# Side chains at a minibinder's interface with a HigA antidote protein

Our target is a HigA family addiction module antidote protein from Sphingomonadaceae.

Target sequence: MAKRDDAQYKIAKASEMIVSAVPPVDRHPGTFIKEVLLPEYSLSVAETARRIGVDRAGFNGVLTGKYDVSRDLAYKLGALTRDEVADLLIAYQHAFDLAKERDKREAYKATIERLAAPPV

Starting minibinder: SSSEDDANLSEEERERRRRNAREFRAFAERGLKKRAEENGGGSELTAEQRGIFIALAFNAFRDRLERQ

The two are predicted to dock like this:
Amino acid sequence: MAKRDDAQYKIAKASEMIVSAVPPVDRHPGTFIKEVLLPEYSLSVAETARRIGVDRAGFNGVLTGKYDVSRDLAYKLGALTRDEVADLLIAYQHAFDLAKERDKREAYKATIERLAAPPV
Amino acid sequence: SSSEDDANLSEEERERRRRNAREFRAFAERGLKKRAEENGGGSELTAEQRGIFIALAFNAFRDRLERQ
């Protein structure tokens, strides 16, 4: 039978994956804002948009994955909540973008001959 | 009826979302501490490393919830 309480189950494996093999980041950072950040602070979408001075419809588009999390939005959410939020959202959006471009990057590596390491 | 994003959430739904967010934070904090310990015993992760970890942890957390 499967283990019941192994919070270690995913984190231990994830730590190995982060160092040696990076799986694609499949979920939009706006979903993280909607499902983790705002509820953590008991914020509604409308109240958040009002507090940080952004258009509510545009903000909702980010939360549903229609638009990127911009650096300005990350800065505003960090100012509203805590400093590390800005940095983590910027890093998250970047990782999400790289995951979408992974196939293109691998295609270039497959067709462009890699140079030899430079001599010492 | 309006879209789910435009409707007011019930108090029960707000509480459920808050509870899930707290569970994720506890999950992610445990993993970040373990990662920092593995990363050389005294070095903290950079902000970029933490952001990448949060992205991966969120994927794993959502996958686990959806399988239940």

Every structure and outcome here comes from computational prediction rather than measurement.

## The helical faces against target V36 and Y92

We begin with A21->Y/E66->Q. In the binder's first helix, A21 rests against target V36, P39 and E40; in the second, E66 forms a salt bridge with target R27. Against the target, this pair makes for a far worse predicted binder, with no reliable placement. Tyrosine may be too large for the alanine's space, and glutamine gives up a charge, so either could be responsible. The starting design remains our baseline.

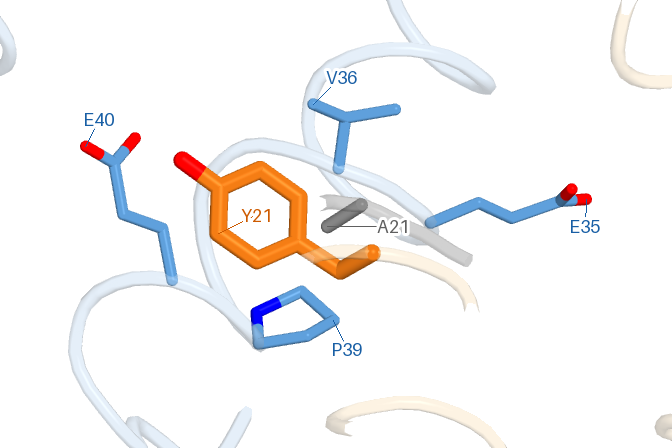
Binder A21->Y, with the old side chain gray, the new one orange, and target E35, V36, P39 and E40 blue. Only one of the repeated predictions is pictured each time, with dashes for its possible hydrogen bonds; the text counts only contacts that most of the models share.

Trial 2 is G31->M/A55->F. G31, in the first helix, has no consistent target contact, while A55, in the second, sits against target V25 and Y92. Once these replacements are introduced, the predicted interaction weakens sharply. No dependable bound arrangement emerges, so crowding at position 55 is only a guess.

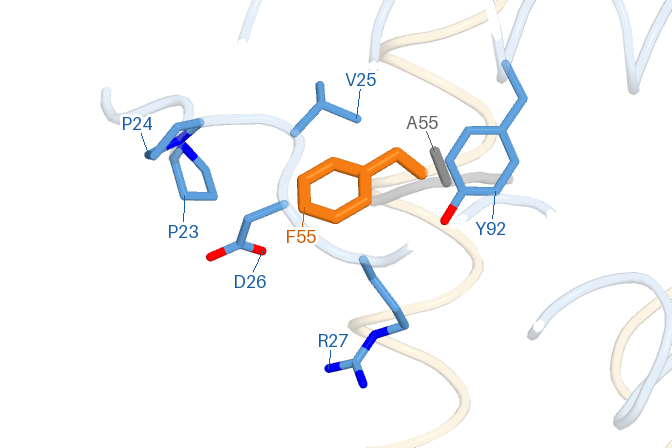
Binder A55->F beside target P23 through R27 and Y92.

Trial 3, A55->Y/L56->F, changes that alanine along with its neighbor L56, which touches target I18 and P23. With both in place, predicted binding is weaker than for the baseline. The binder shifts, Y55 meeting target Y92, A95 and F96, and F56 meeting target I11 and P23. The rings find partners, but perhaps only by displacing the helix.

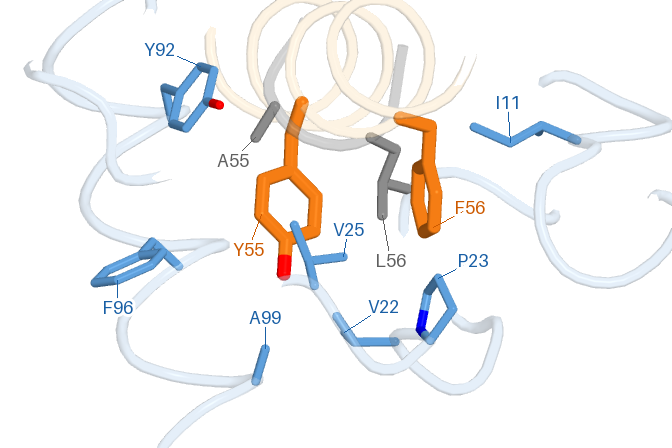
Binder A55->Y/L56->F among target I11, P23, V25, Y92 and F96.

In trial 4, the first helix's F24 starts against target F32 and V36, and the second helix's G51 just grazes target L88, A91 and Y92. It is F24->W/G51->L that we are evaluating, and the result is predicted to bind far more loosely than the baseline. Its placement is uncertain. Both replacements add bulk, possibly more than these sites can hold.

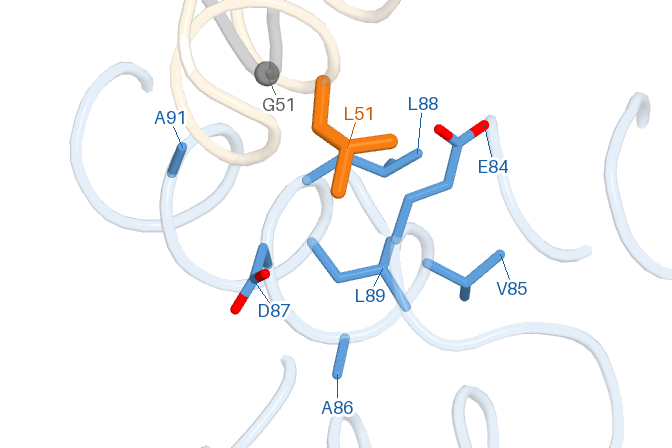
Binder G51->L, laid onto the earlier design's pose, near target D87, L88 and A91.

Trial 5, F24->V/E66->Q, shrinks the side chain facing target F32 and V36 and again neutralizes a partner of target R27. This makes for a much poorer predicted binder, once more without a trustworthy pose. Valine may fall short of the hydrophobic patch, though we cannot separate that from the lost charge.

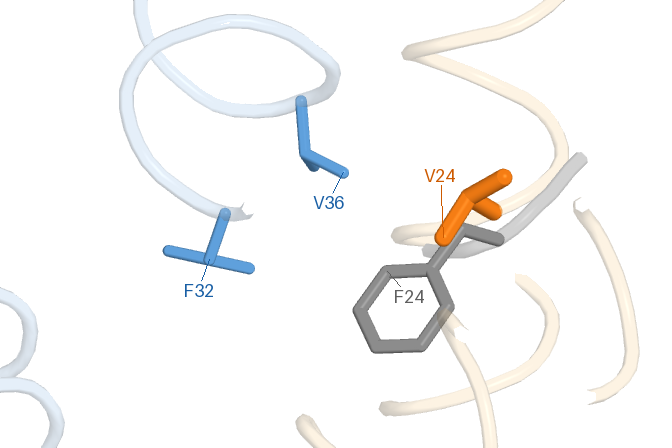
Binder F24->V opposite target F32 and V36.

## Around target R27, E35 and P39

Trial 6 is F53->Y/R62->M, both in the second helix. F53 has no regular partner, while R62 forms a salt bridge with target E35 but also lies against the positively charged target R27. Once the pair is introduced, the predicted interaction strengthens greatly, and we carry both replacements forward as the new baseline.

The pose shifts, M62 lies against target R27 and E35, and binder D6 reaches target S44. Y53 still lacks a lasting contact. Methionine plausibly keeps the packing of a long side chain while removing repulsion between arginines, although the trial does not isolate it.

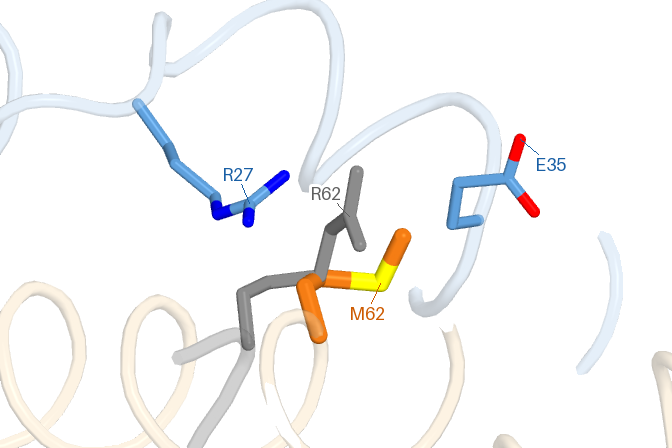
Binder R62->M beside target R27 and E35.

Trial 7 brings E38->D/F58->W. E38, in the first helix, holds no steady contact; F58, in the second, nestles among target R27, T31, F32, E35, V36 and Y92. With these in place, modelled binding is far weaker than for the baseline. W58 keeps those neighbors and even adds a hydrogen bond to target T31, while binder A21 loses target E40. The contacts hardly explain so large a drop.

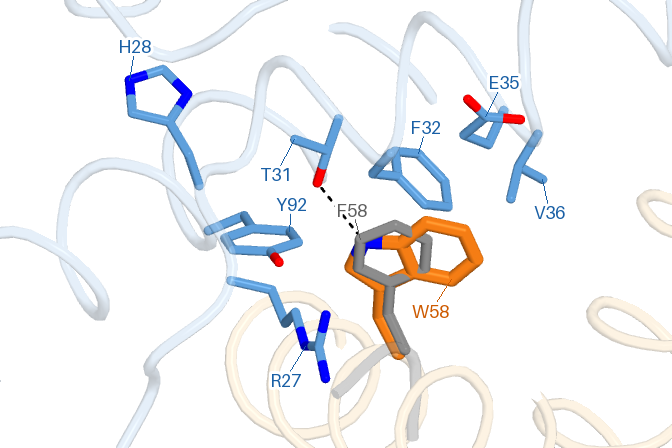
Binder F58->W among target R27, T31, F32, E35, V36 and Y92.

In trial 8, the first helix's R17 starts against target P39, and the second helix's Q49 has no stable partner. It is R17->H/Q49->V under evaluation, and we get a much looser predicted binder. H17 still touches target P39 and V49 finds target A14 and M17, but the binder moves and its R25 stops packing against target E40. The new hydrophobic contact may come at the expense of the first helix's fit.

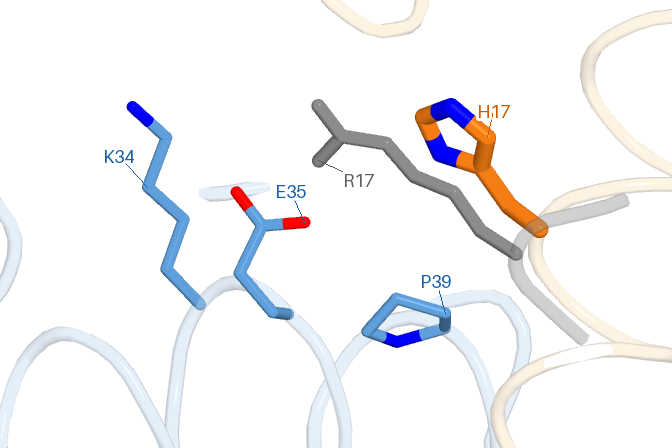
Binder R17->H near target K34, E35 and P39.

Trial 9 is D5->P/R17->V. The binder's loop residue D5 forms a salt bridge with target R56, and its R17 again leans on target P39. Against the target, the pair makes for a worse predicted binder. P5 loses the bridge, V17 keeps the contact, and binder A21 leaves target E40. Both trials at position 17 remove a positive charge near target E35, which may matter, but each has a companion replacement.

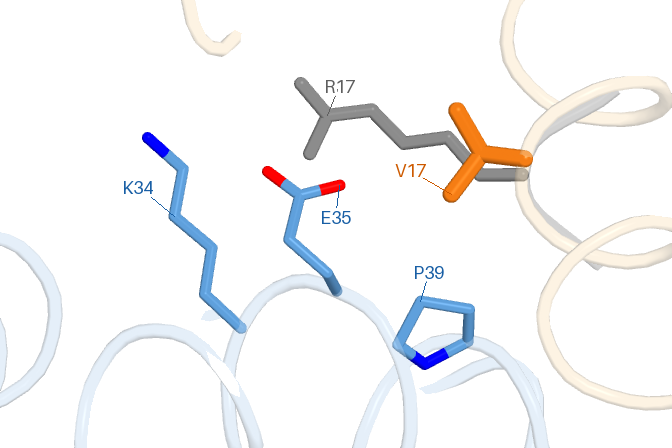
Binder R17->V alongside target K34, E35 and P39.

## The target loop around V25 and the flank near I11

Trial 10 is A55->W/M62->W. Binder A55 touches target V25 and Y92, and M62 touches target R27 and E35. Once the tryptophans are introduced, the computed interaction weakens greatly. W55 reaches target V22, Y92, A95 and A99 and hydrogen bonds to D26. W62 adds target V36, while binder F58 loses target E35. Notice that every aromatic tried at position 55 accompanies a decline, suggesting that a close fit there matters more than added contacts.

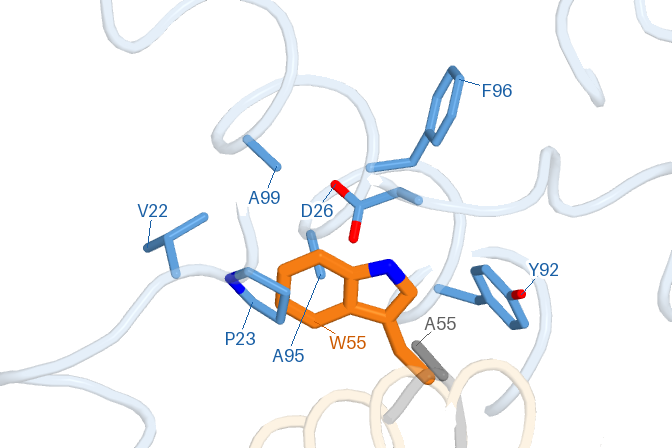
Binder A55->W among target V22, D26, Y92, A95 and A99.

Trial 11 puts R25->Q/F27->L in the first helix. R25 forms a salt bridge with target E40 close to the like charge of target R82, and F27 touches target Y9. With both in place, predicted binding is about the same, and the baseline stays. Q25 hydrogen bonds to target E40 and touches V36, L27 loses contact, and binder I54 gains target L88. Relief from repulsion may offset the losses.

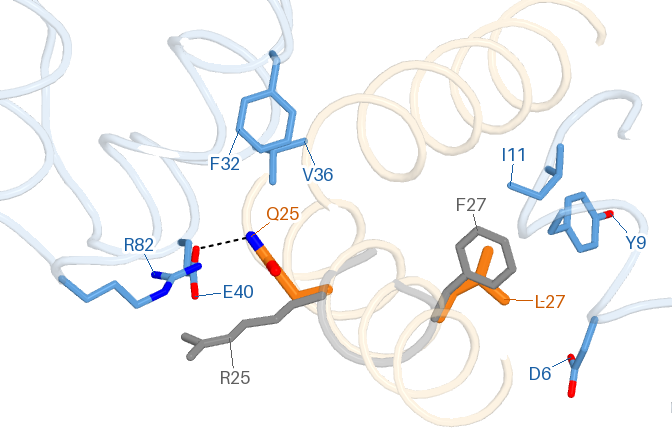
Binder R25->Q/F27->L with target Y9, V36, E40 and R82.

Trial 12 changes a residue in each helix, neither in steady contact with the target. It is R35->K/Y53->D that we are evaluating, and the result is a looser predicted binder. Neither new residue engages, though the pose shifts and binder L56 picks up target V22. The contacts offer no clear cause; aspartate's poor suitability for helices is one possibility.

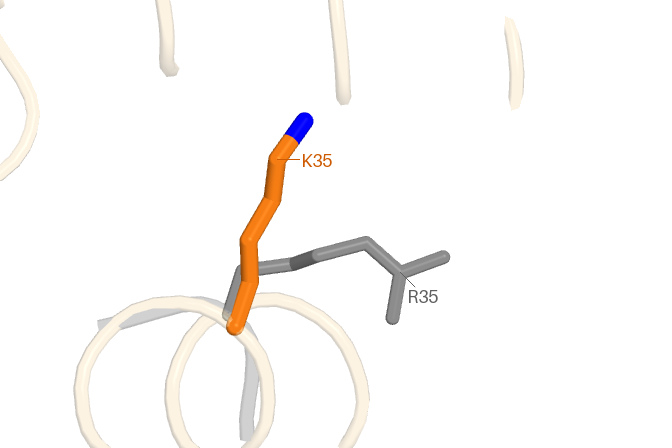
Binder R35->K, with the old binder laid onto the new pose and no target residue near enough to draw.

Trial 13 is A57->F/N59->D, in the second helix. A57 has no consistent partner, and N59 hydrogen bonds to target R27. Against the target, these replacements make for a better predicted binder, and both join the baseline.

F57 now rests on target I11, while D59 lies against target D26 and R27 and hydrogen bonds to their backbone. Binder Y53 also gains target M17, and I54 gains target L88. The ring probably extends the hydrophobic surface while the carboxylate holds the loop's backbone NH groups, but we cannot divide the credit.

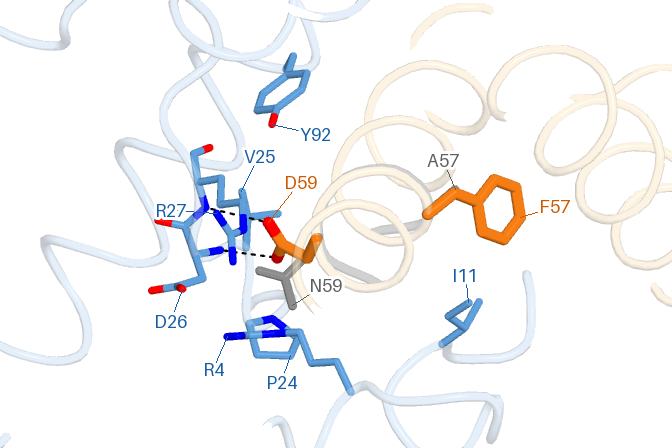
Binder A57->F/N59->D with target I11, V25, D26 and R27.

Trial 14 is L56->A/F58->L. Binder L56 now touches target I11, P24 and V25, and F58 touches target R27, T31, F32, E35 and V36. Once the pair is introduced, the predicted interaction weakens. The binder shifts, A56 loses contact, and L58 meets only target T31, F32 and Y92. The smaller side chains probably leave these sites underfilled; since larger ones also accompanied declines, the original sizes seem well matched.

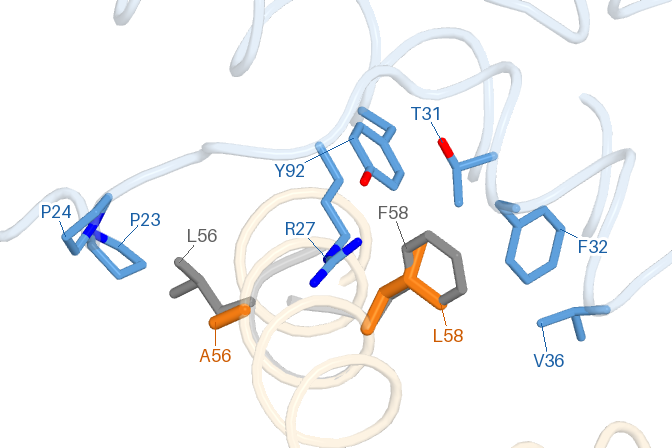
Binder L56->A/F58->L near target P24, R27, T31, F32, V36 and Y92.

## The rim at target P39 and the patch around F32 and L88

Trial 15 is R18->Y/D63->E. The first helix's R18 only brushes target P39 and S42, and the second helix's D63 forms a salt bridge with target R27. With these in place, expected binding is about the same as for the baseline, which we keep. The pose shifts, Y18 touches target E40, and E63 preserves the bridge. Charge may matter more than length at position 63.

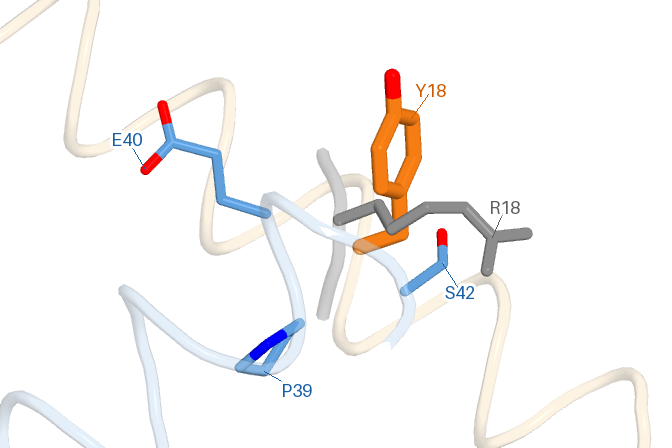
Binder R18->Y beside target P39, E40 and S42.

Trial 16 changes that lightly engaged R18 together with binder F24, which lies on target F32 and V36. It is R18->T/F24->W under evaluation, and the result is predicted to bind far more loosely. T18 skims target P39 and W24 keeps its partners. In the other helix, though, L56 loses target P24 and V25, and I52 trades target P23 for V22. The larger ring may disturb packing across the interface, consistent with trial 4.

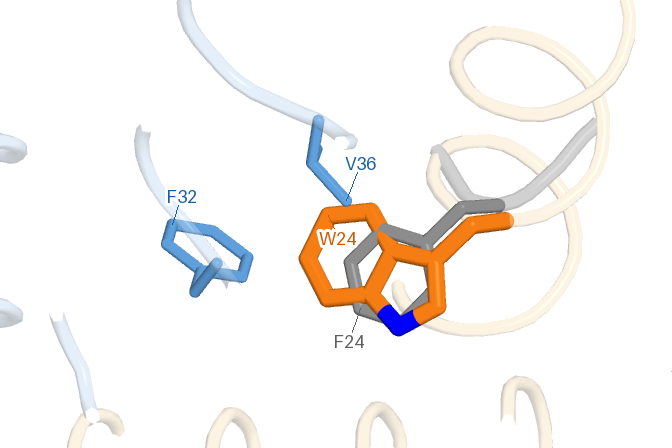
Binder F24->W against target F32 and V36.

Trial 17 is R35->K/I54->T. Binder R35 now touches target I11 and hydrogen bonds to its backbone, while I54, in the second helix, contacts target F32 and L88. The pair makes for an essentially unchanged predicted binder, so the baseline stands. K35 merely grazes target I11, A12 and A14, and T54 retains the isoleucine's partners. That hydrogen bond appears dispensable, and threonine's branched shape may stand in for isoleucine.

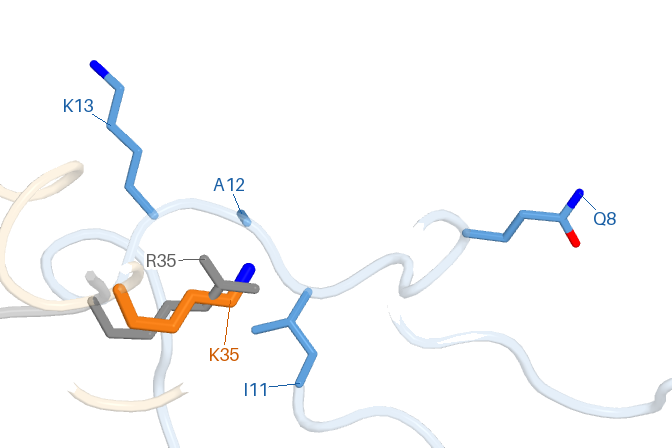
Binder R35->K near target Q8, I11, A12 and K13.

Trial 18 is G51->L/I54->T. Binder G51 lies lightly against target L88, A91 and Y92, and I54 against target F32 and L88. Once these are introduced, the predicted interaction weakens sharply. L51 presses on target D87, L88 and A91, and the binder shifts: T54 loses target F32, A47 loses target D87, and A21 loses target P39. Because I54->T was tolerated in trial 17, leucine is the likelier cause, perhaps wedging apart helices that glycine lets approach closely.

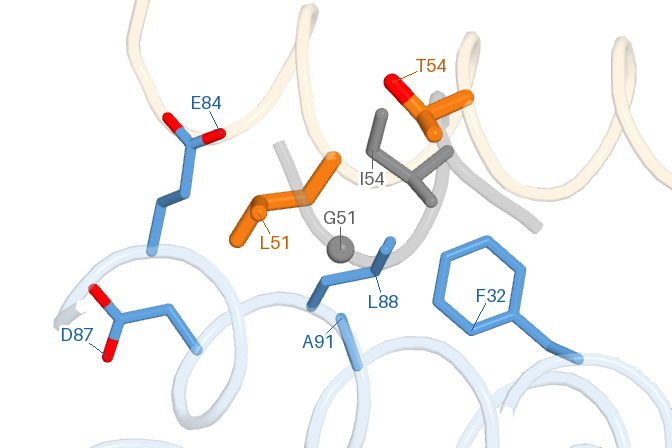
Binder G51->L/I54->T with target F32, D87, L88 and A91.

## The whole interface

The best design in the series is the baseline from trial 13, carrying F53->Y/A57->F/N59->D/R62->M. It is predicted to bind far better than the start, through a confidently modelled interface.

Final sequence: SSSEDDANLSEEERERRRRNAREFRAFAERGLKKRAEENGGGSELTAEQRGIYIALFFDAFMDRLERQ

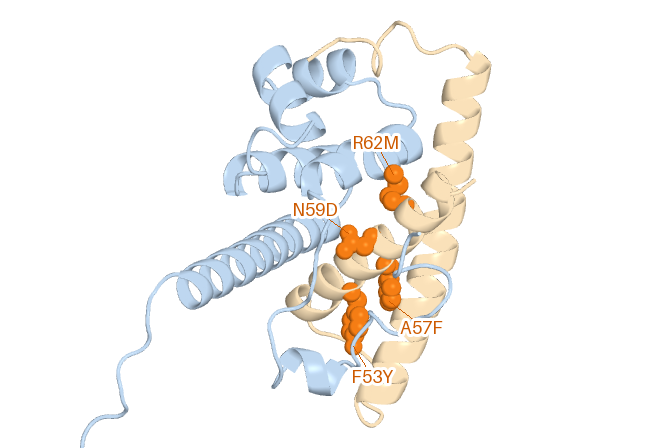
The whole final complex, with the target pale blue, the binder pale orange, and side chains that differ from the start as orange spheres.

So what does this target want? Our replacements came in pairs, so lessons about single positions are inferences. The predictions favor a closely fitted hydrophobic center: binder F24 and F58 against target F32 and V36, and binder L56 against target I11, P24 and V25. Beside it they favor aromatics, with binder F57 on target I11, and Y53 ultimately touching target M17 and hydrogen bonding to the backbone of target A12 through A14.

Around target R27, they favor neutral, flexible methionine at binder position 62 and acidic side chains at 59, 63 and probably 66. They also lean toward keeping binder R17, which pairs with target E35 in the final model, and a polar partner for target E40 at position 25. Binder positions 18, 35 and 54 allow some variation.

The predictions argue against a positive charge at binder position 62, against resizing 24, 56 or 58, and against bulk at 51 and 55, where glycine and alanine appear to let the second helix lie close to the target.